# Fitting a nanobody to a thioredoxin family protein

How does a binder cover a surface where oily side chains, polar groups and exposed backbone lie side by side? Burying nonpolar surface is favorable, but a polar group stripped of water needs a new partner. Our target, a thioredoxin family protein from Peribacillus, poses this problem across a patch of helices and loops.

Target sequence: MSIHSFSLEQLQQNILDNEIYGIYIYTPICGTCQVASKMLTVVESMLHELKVERIDLNFLPDLANHYKIESVPCFLLFENGTLKERIYAFQSVPDLYTKLNR

Starting nanobody: QVQLVESGGGSVQAGGSLRLSCAASGSTLPPSSMGWYRQAPGKQRELVAAITNSLRAAYADFVKGRFTISRDNAKNTVYLQMNSLKPEDTAVYYCKALLLSSGAPQKIYDYWGQGTQVTVSS

In silico complex, binder last:
Amino acid sequence: MSIHSFSLEQLQQNILDNEIYGIYIYTPICGTCQVASKMLTVVESMLHELKVERIDLNFLPDLANHYKIESVPCFLLFENGTLKERIYAFQSVPDLYTKLNR
Amino acid sequence: QVQLVESGGGSVQAGGSLRLSCAASGSTLPPSSMGWYRQAPGKQRELVAAITNSLRAAYADFVKGRFTISRDNAKNTVYLQMNSLKPEDTAVYYCKALLLSSGAPQKIYDYWGQGTQVTVSS
Repeated sequence: MSIHSFSLEQLQQNILDNEIYGIYIYTPICGTCQVASKMLTVVESMLHELKVERIDLNFLPDLANHYKIESVPCFLLFENGTLKERIYAFQSVPDLYTKLNR
Repeated sequence: QVQLVESGGGSVQAGGSLRLSCAASGSTLPPSSMGWYRQAPGKQRELVAAITNSLRAAYADFVKGRFTISRDNAKNTVYLQMNSLKPEDTAVYYCKALLLSSGAPQKIYDYWGQGTQVTVSS
């Protein structure tokens, strides 16, 4: 049994509390989500100021409507509370690094 | 094409119980998750509970312990057992289904029922 305590309000507060904040949206049965997550992990190791929250969409489904997320995997990058990048295509580690290096 | 039909709403006195049902039809794919939202007059619609097709459930903090969500995958039907009802639970309750396409990336489709009124008198 799994109880997920993350709420949209908590994510919004985290966005405001951090200069750079990322939200990675996935589902467990999404094949490409595993590859995208691994690429993201590599980029996180290079961008020490970036904090990333990984969200299973099944347990926070209103996230998709709120941020107008059309598909998974998806990464949202916020800088000083403002959405700066919306990423659906995880082409390569260098491409992702360039988009997320703030 | 996907239709969600809620039932089981009504009026009860505080401390009472209601069981909501919502059946999904018209989809060739089972919903990835189904759930319940509610909206009281003058308030924003808020999540109550959600359950995945693998029967893993999550609840909003305000209703955990009083409500139980369950799901019958063979019927694509979700249920919300509401116990120990309070006047604050008075709202229209909406069924929601989240469908994900096959393939990559998985497209997100969500569908809403028309709602069922729950009224809890003190």

All structures and outcomes here are computed, not measured, and each change in binding reflects how a structure prediction model rates that variant's interface. Numbering runs sequentially along each chain, without an antibody scheme. Each step swaps binder residues in the current lead, initially the starting nanobody.

## Step 1: threonine in place of Ser33, tyrosine in place of Leu98

Ser33 in CDR1 grazes target Asn58, and Leu98 in CDR3 rests against target Leu57. With both swaps, the nanobody is far less likely to bind, by the model. No reliable pose emerges, so crowding by the larger side chains is only a guess.

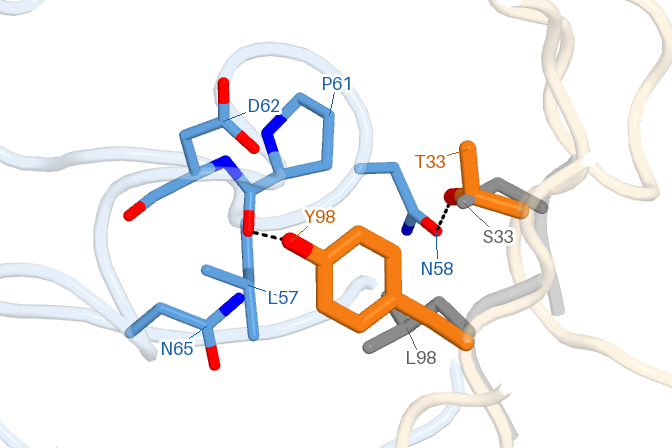
Tyr98 and Thr33 near target Leu57, Asn58 and Pro61, with old side chains gray, new ones orange and target residues blue. In every panel, a dashed line is a polar contact in that particular model; the text goes by what most predictions agree on, which may be fewer bonds.

## Step 2: leucine in place of Ala57, lysine in place of Ile108

Ala57 in CDR2 skims target Ser2 and Phe59. Ile108 in CDR3 nestles among target Leu57, Ala64, Ile69, Glu70 and Ser71, pairing backbones with Glu70. These swaps are expected to hurt badly, and the model cannot place the binder with confidence. A charge probably suits that largely nonpolar hollow poorly, though lysine is not tested alone.

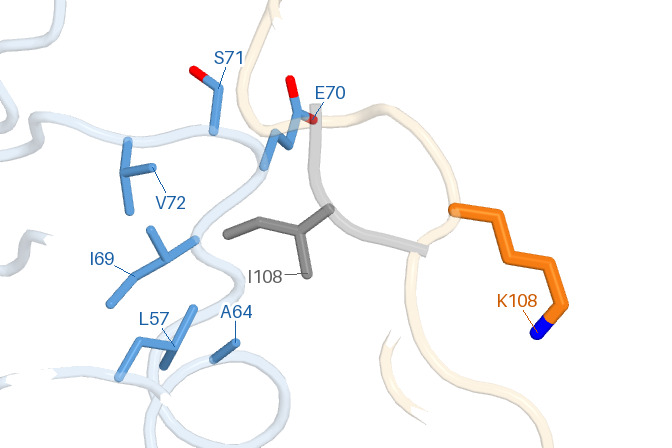
Lysine in place of Ile108, laid onto the earlier pose, near target Leu57, Ala64 and Ile69.

## Step 3: glycine in place of Ala58, tyrosine in place of Ser102

Ala58 in CDR2 leans on target Phe59, while Ser102 in CDR3 has no steady partner. Predicted binding is about the same, and the lead stands. Gly58 only brushes target Ile3 and Phe59, and Tyr102 stays unengaged, suggesting that the lost methyl contributes little.

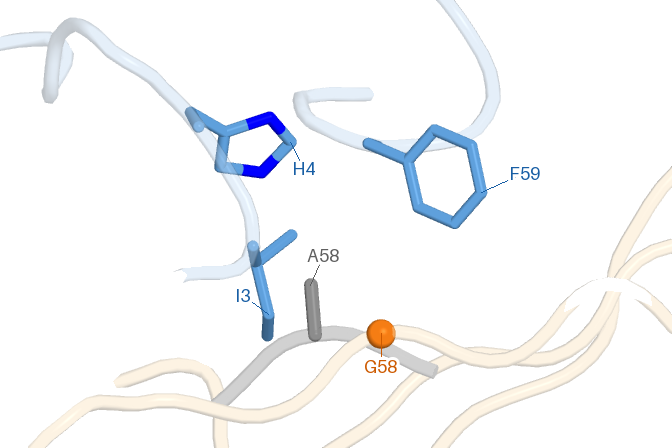
Glycine in place of Ala58 beside target Ile3, His4 and Phe59.

## Step 4: phenylalanine in place of Leu100, serine in place of Ile108

Leu100 in CDR3 touches target Thr27, and Ile108 fills the hollow by target Ile69. By the model, this variant is much less likely to bind. Its position is uncertain. Serine may leave the hollow empty, the ring may crowd Thr27, or both.

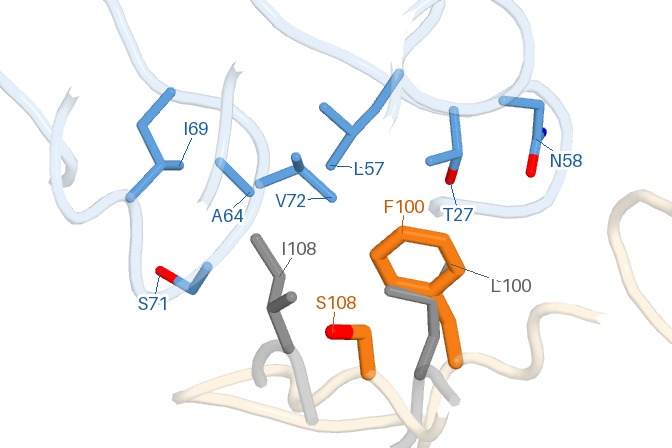
Ser108 and Phe100 with target Thr27, Leu57, Ala64 and Ile69.

## Step 5: tyrosine in place of Thr52, phenylalanine in place of Leu100

Thr52 in CDR2 lies against target Asn58 and Phe59, and Leu100 against target Thr27. The pair is expected to hurt severely. No dependable arrangement appears, and either ring could be too bulky.

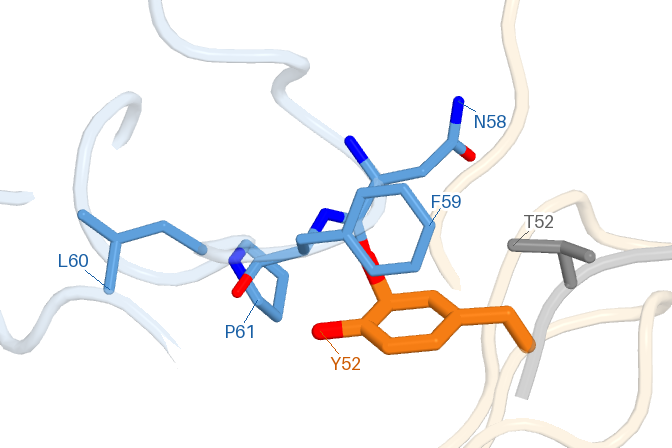
Tyrosine in place of Thr52 near target Asn58 and Phe59.

## Step 6: valine in place of Ala50, serine in place of Ala104

Ala50 in CDR2 hardly reaches target Asn58, and Ala104 in CDR3 touches target Thr32. This variant is more likely to bind, by the model, and becomes the current lead. Val50 meets target Phe59 and Ser104 hydrogen-bonds to Thr32, although binder Ala58 and Pro105 loosen their contacts. Either match, oily with oily or polar with polar, could explain the gain.

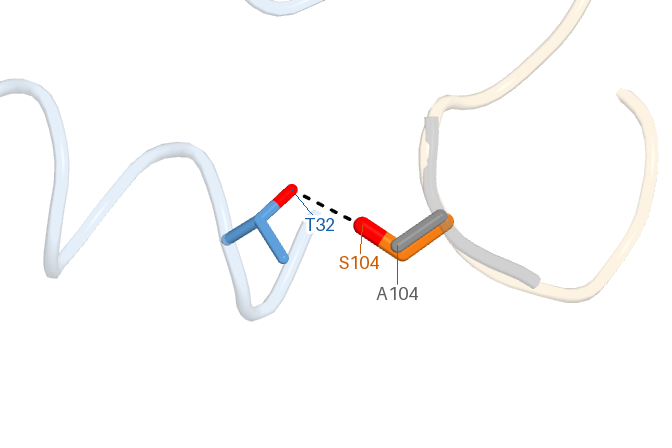
Serine in place of Ala104 beside target Thr32.

## Step 7: tyrosine in place of Ala57

Ala57 lies loosely near the target's N-terminus and Phe59. The swap makes little predicted difference and is not kept. Tyr57 covers target Met1 and Ser2 and hydrogen-bonds to the Met1 backbone, while binder Arg56 forms a salt bridge with target Asp56. Contacts with a chain end may be too mobile to count.

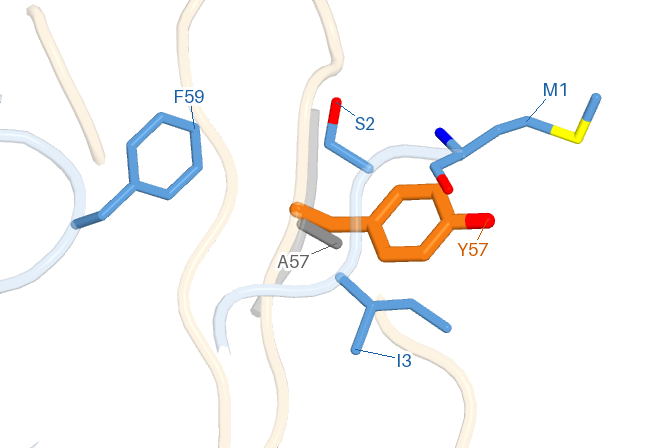
Tyrosine in place of Ala57 with target Met1, Ser2, Ile3 and Phe59.

## Step 8: methionine in place of Leu100

Leu100 sits against target Thr27. Methionine is expected to hurt, even though it keeps that contact and also reaches target Val72. The contacts do not explain the loss; perhaps the more flexible chain costs more to hold still.

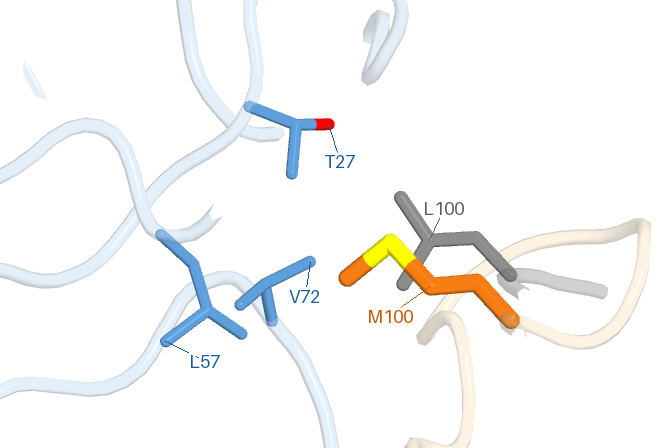
Methionine in place of Leu100 near target Thr27, Leu57 and Val72.

## Step 9: tryptophan in place of Leu98, methionine in place of Gln106

Leu98 contacts target Leu57. Gln106 in CDR3 hydrogen-bonds to target Thr27, touches Cys30 and pairs backbones with Val72. The model finds this variant less likely to bind. Met106 keeps the backbone pairing but loses the Thr27 bond, Trp98 meets target Pro61 instead of Leu57, and binder Ile108 slips from Ala64 and Ile69. Either swap may be responsible.

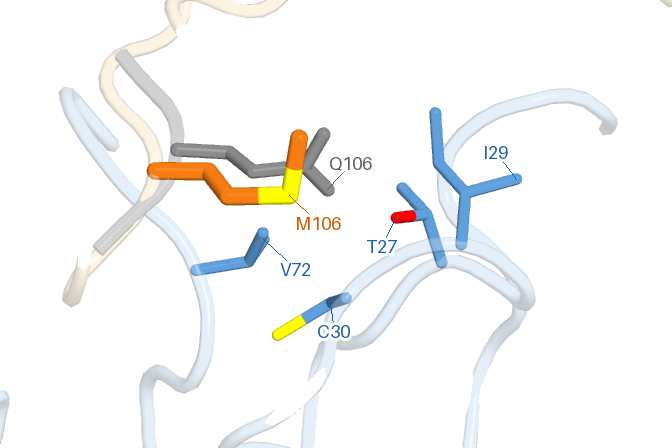
Methionine in place of Gln106 among target Thr27, Ile29, Cys30 and Val72.

## Step 10: isoleucine in place of both Ser32 and Thr52

Ser32 in CDR1 hydrogen-bonds to target Asn58, and Thr52 touches Asn58 and Phe59. Together the swaps are expected to hurt. The pose shifts: Ile32 meets target Thr27, Ile52 meets Ile29 and Asn58, and binder Tyr37 leaves target Asp62. The surface around Asn58 seems to prefer small, polar neighbors.

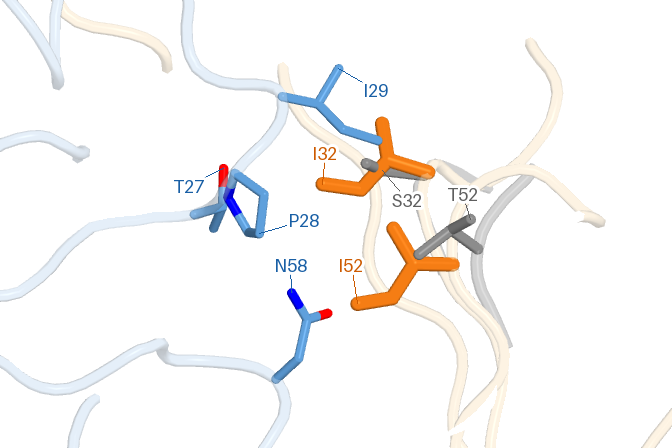
Ile32 and Ile52 near target Thr27, Ile29 and Asn58, with the old binder laid onto the new pose.

## Step 11: asparagine in place of Pro105

Pro105 in CDR3 now only skims target Ser71 and Val72. Asparagine is expected to help, and this variant becomes the current lead. Asn105 hydrogen-bonds to target Thr32, and neighboring Ser104 gains backbone bonds to the same residue. Removing proline's ring probably lets the loop settle there.

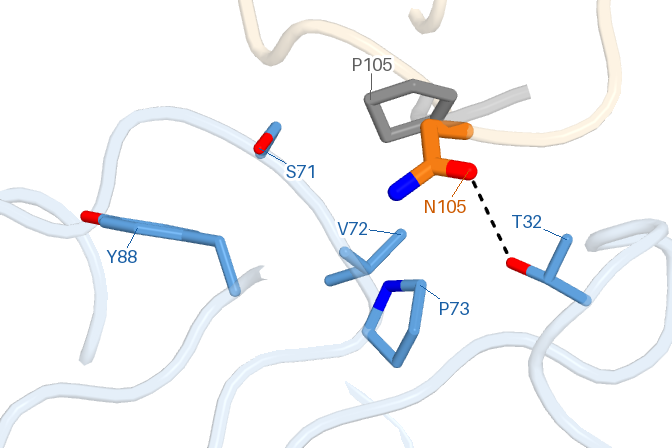
Asparagine in place of Pro105 with target Thr32, Ser71 and Val72.

## Step 12: aspartate in place of Thr52

Thr52 still rests on target Asn58 and Phe59. With aspartate, the nanobody is less likely to bind, by the model. Those contacts persist and binder Arg56 pairs with target Asp56, but binder Leu98 loses touch with Asn58. Partly burying a charge beside an aromatic ring is a plausible cost.

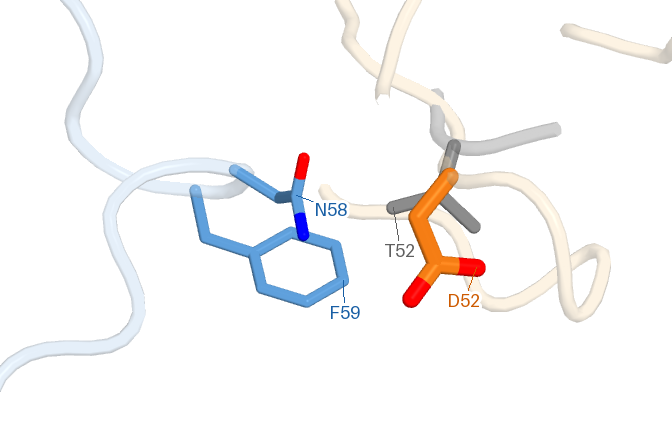
Aspartate in place of Thr52 beside target Asn58 and Phe59.

## Step 13: aspartate in place of Thr52, alanine in place of Ser104

Thr52 contacts target Asn58 and Phe59, while Ser104 pairs backbones with target Gly31 and Thr32. This combination is expected to hurt. Ala104 retains a backbone bond to Thr32 but loses the pairing. Aspartate alone gives a similar predicted loss, so alanine may add little harm.

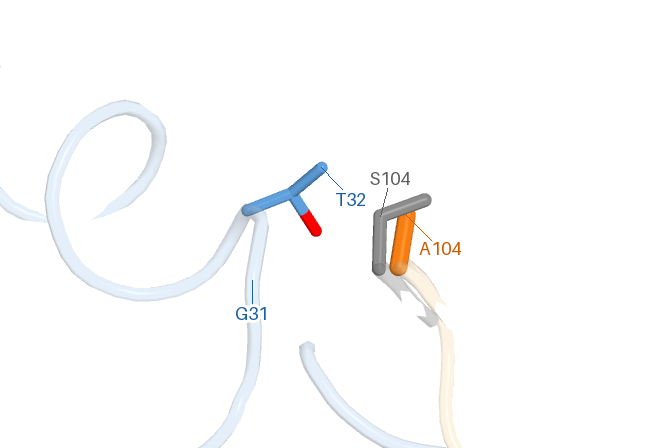
Alanine in place of Ser104 near target Gly31 and Thr32.

## Step 14: tyrosine in place of Ala58, phenylalanine in place of Tyr59

In CDR2, Ala58 touches target Ile3 and Phe59, and binder Tyr59 pairs backbones with target Met1. Binding becomes far less likely, by the model. Tyr58 merely grazes target Ser5, Ser7 and Phe59, and the binder's new Phe59 has no steady contact. Since glycine is tolerated at 58, excess bulk there is a reasonable suspect.

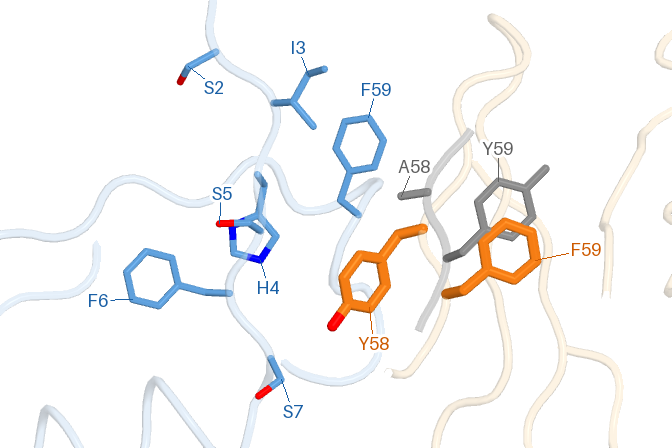
Binder Tyr58 and Phe59 near target Ile3, Ser5, Ser7 and Phe59.

## Step 15: asparagine in place of Val50, phenylalanine in place of Leu100

Val50 lies on target Phe59, and Leu100 on target Thr27. The model expects these swaps to hurt greatly and finds no trustworthy pose. Every variant carrying Phe100 fares this way, but the swap never comes alone, and a polar amide against Phe59 may also cost.

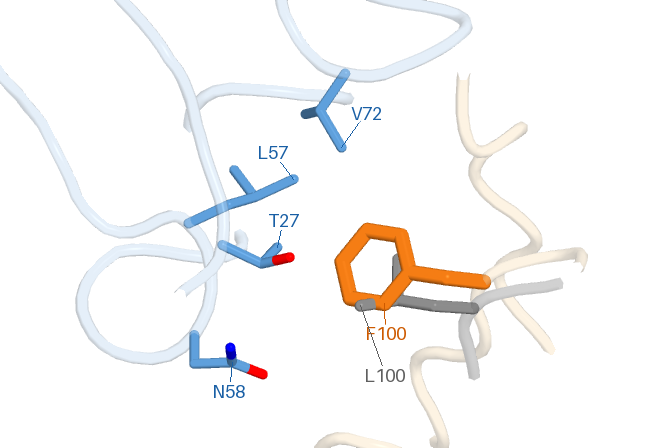
Phenylalanine in place of Leu100 with target Thr27, Leu57, Asn58 and Val72.

## Step 16: alanine in place of both Val50 and Ser104

Val50 covers target Phe59, and Ser104 bonds to target Gly31 and Thr32. Undoing step 6 is expected to hurt sharply. Ala50 falls short of Phe59, Ala104 loses the backbone pairing, and binder Lys96 drops its salt bridge with target Asp62. Given step 13, losing valine probably matters more.

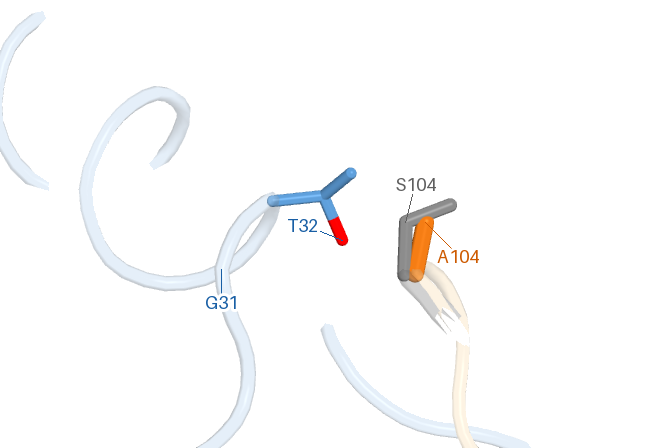
Alanine in place of Ser104 beside target Gly31 and Thr32.

## Step 17: threonine in place of Lys96, leucine in place of Asp110

In CDR3, Lys96 forms a salt bridge with target Asp62, and Asp110 hydrogen-bonds to target Asn65. The variant is more likely to bind, by the model, and takes over as the current lead. Thr96 has no steady partner, but Leu110 covers target Pro61 and Asn65. Framework Tyr37 gains contact with Pro61 and a bond to the Asp62 backbone, and framework Trp112 meets Asp62. Closer packing apparently outweighs the lost polar bonds, though neither swap is isolated.

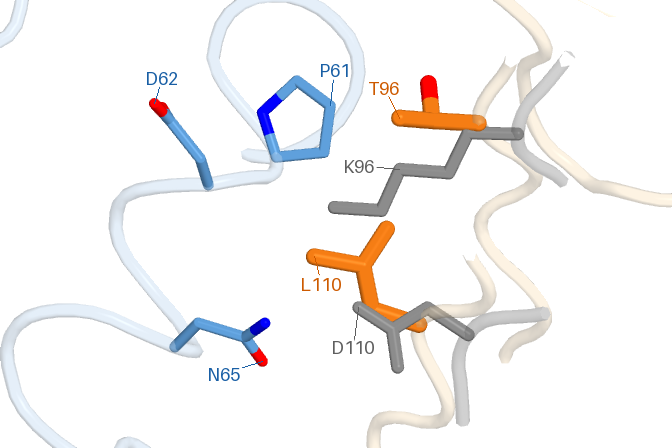
Leu110 and Thr96 near target Pro61, Asp62 and Asn65.

## Step 18: tyrosine in place of Leu98, leucine in place of Asn105

Leu98 touches target Leu57, Asn58 and Pro61, and Asn105 bonds to target Thr32. A large drop in predicted binding follows. Tyr98 loses Asn58, Leu105 turns to target Ser71, and binder Ser33 and Ser104 lose bonds to the target backbone. Both swaps plausibly disturb the polar network.

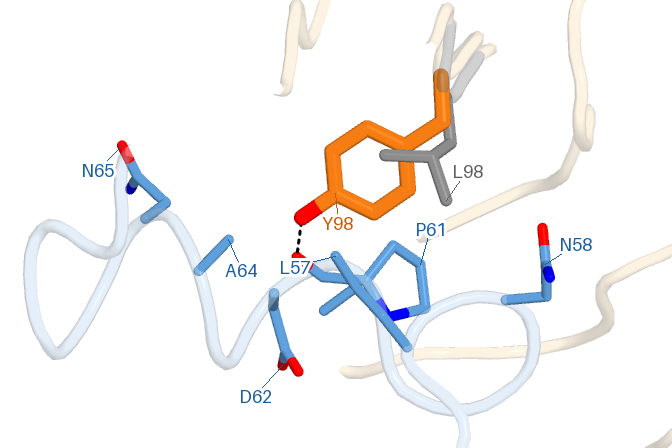
Tyrosine in place of Leu98 among target Leu57, Asn58 and Pro61.

## The resulting design

The best design is the lead from step 17, carrying Val50, Thr96, Ser104, Asn105 and Leu110. By the model, it is far more likely to bind than the starting nanobody, and its interface is confidently predicted.

Final sequence: QVQLVESGGGSVQAGGSLRLSCAASGSTLPPSSMGWYRQAPGKQRELVAVITNSLRAAYADFVKGRFTISRDNAKNTVYLQMNSLKPEDTAVYYCTALLLSSGSNQKIYLYWGQGTQVTVSS

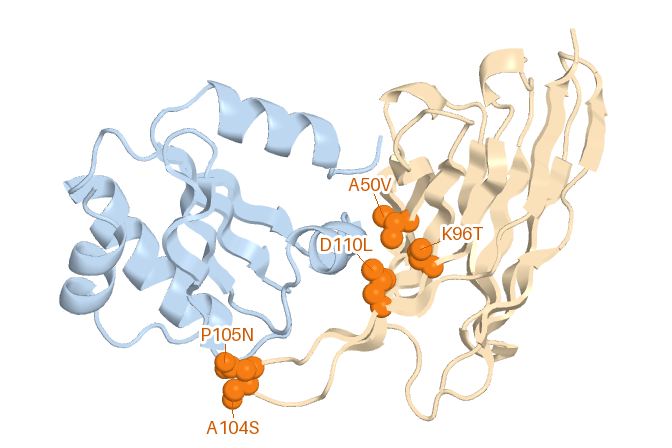
The whole final complex, target pale blue and binder pale orange, with side chains that differ from the start as orange spheres.

## What this target wants

The predictions favor moderately sized aliphatic side chains on the binder: Val50 on target Phe59, Leu98 on Leu57, Leu100 on Thr27, Ile108 in the hollow by Ala64 and Ile69, and Leu110 on Pro61, beside framework Tyr37.

They also favor small, neutral polar residues around target Asn58, supplied by binder Ser32, Ser33 and Thr52. Binder Ser104 and Asn105 engage target Gly31 and Thr32, Gln106 bonds to Thr27, and the CDR3 backbone pairs with Glu70 and Val72.

The predictions argue against proline at binder position 105, aspartate at 52 and methionine at 100. With less certainty, because these swaps come in pairs, they discourage aromatic rings at 52, 58, 98 and 100, and polar or charged residues at 50 and 108. Extra contacts with the target's N-terminus bring no predicted gain.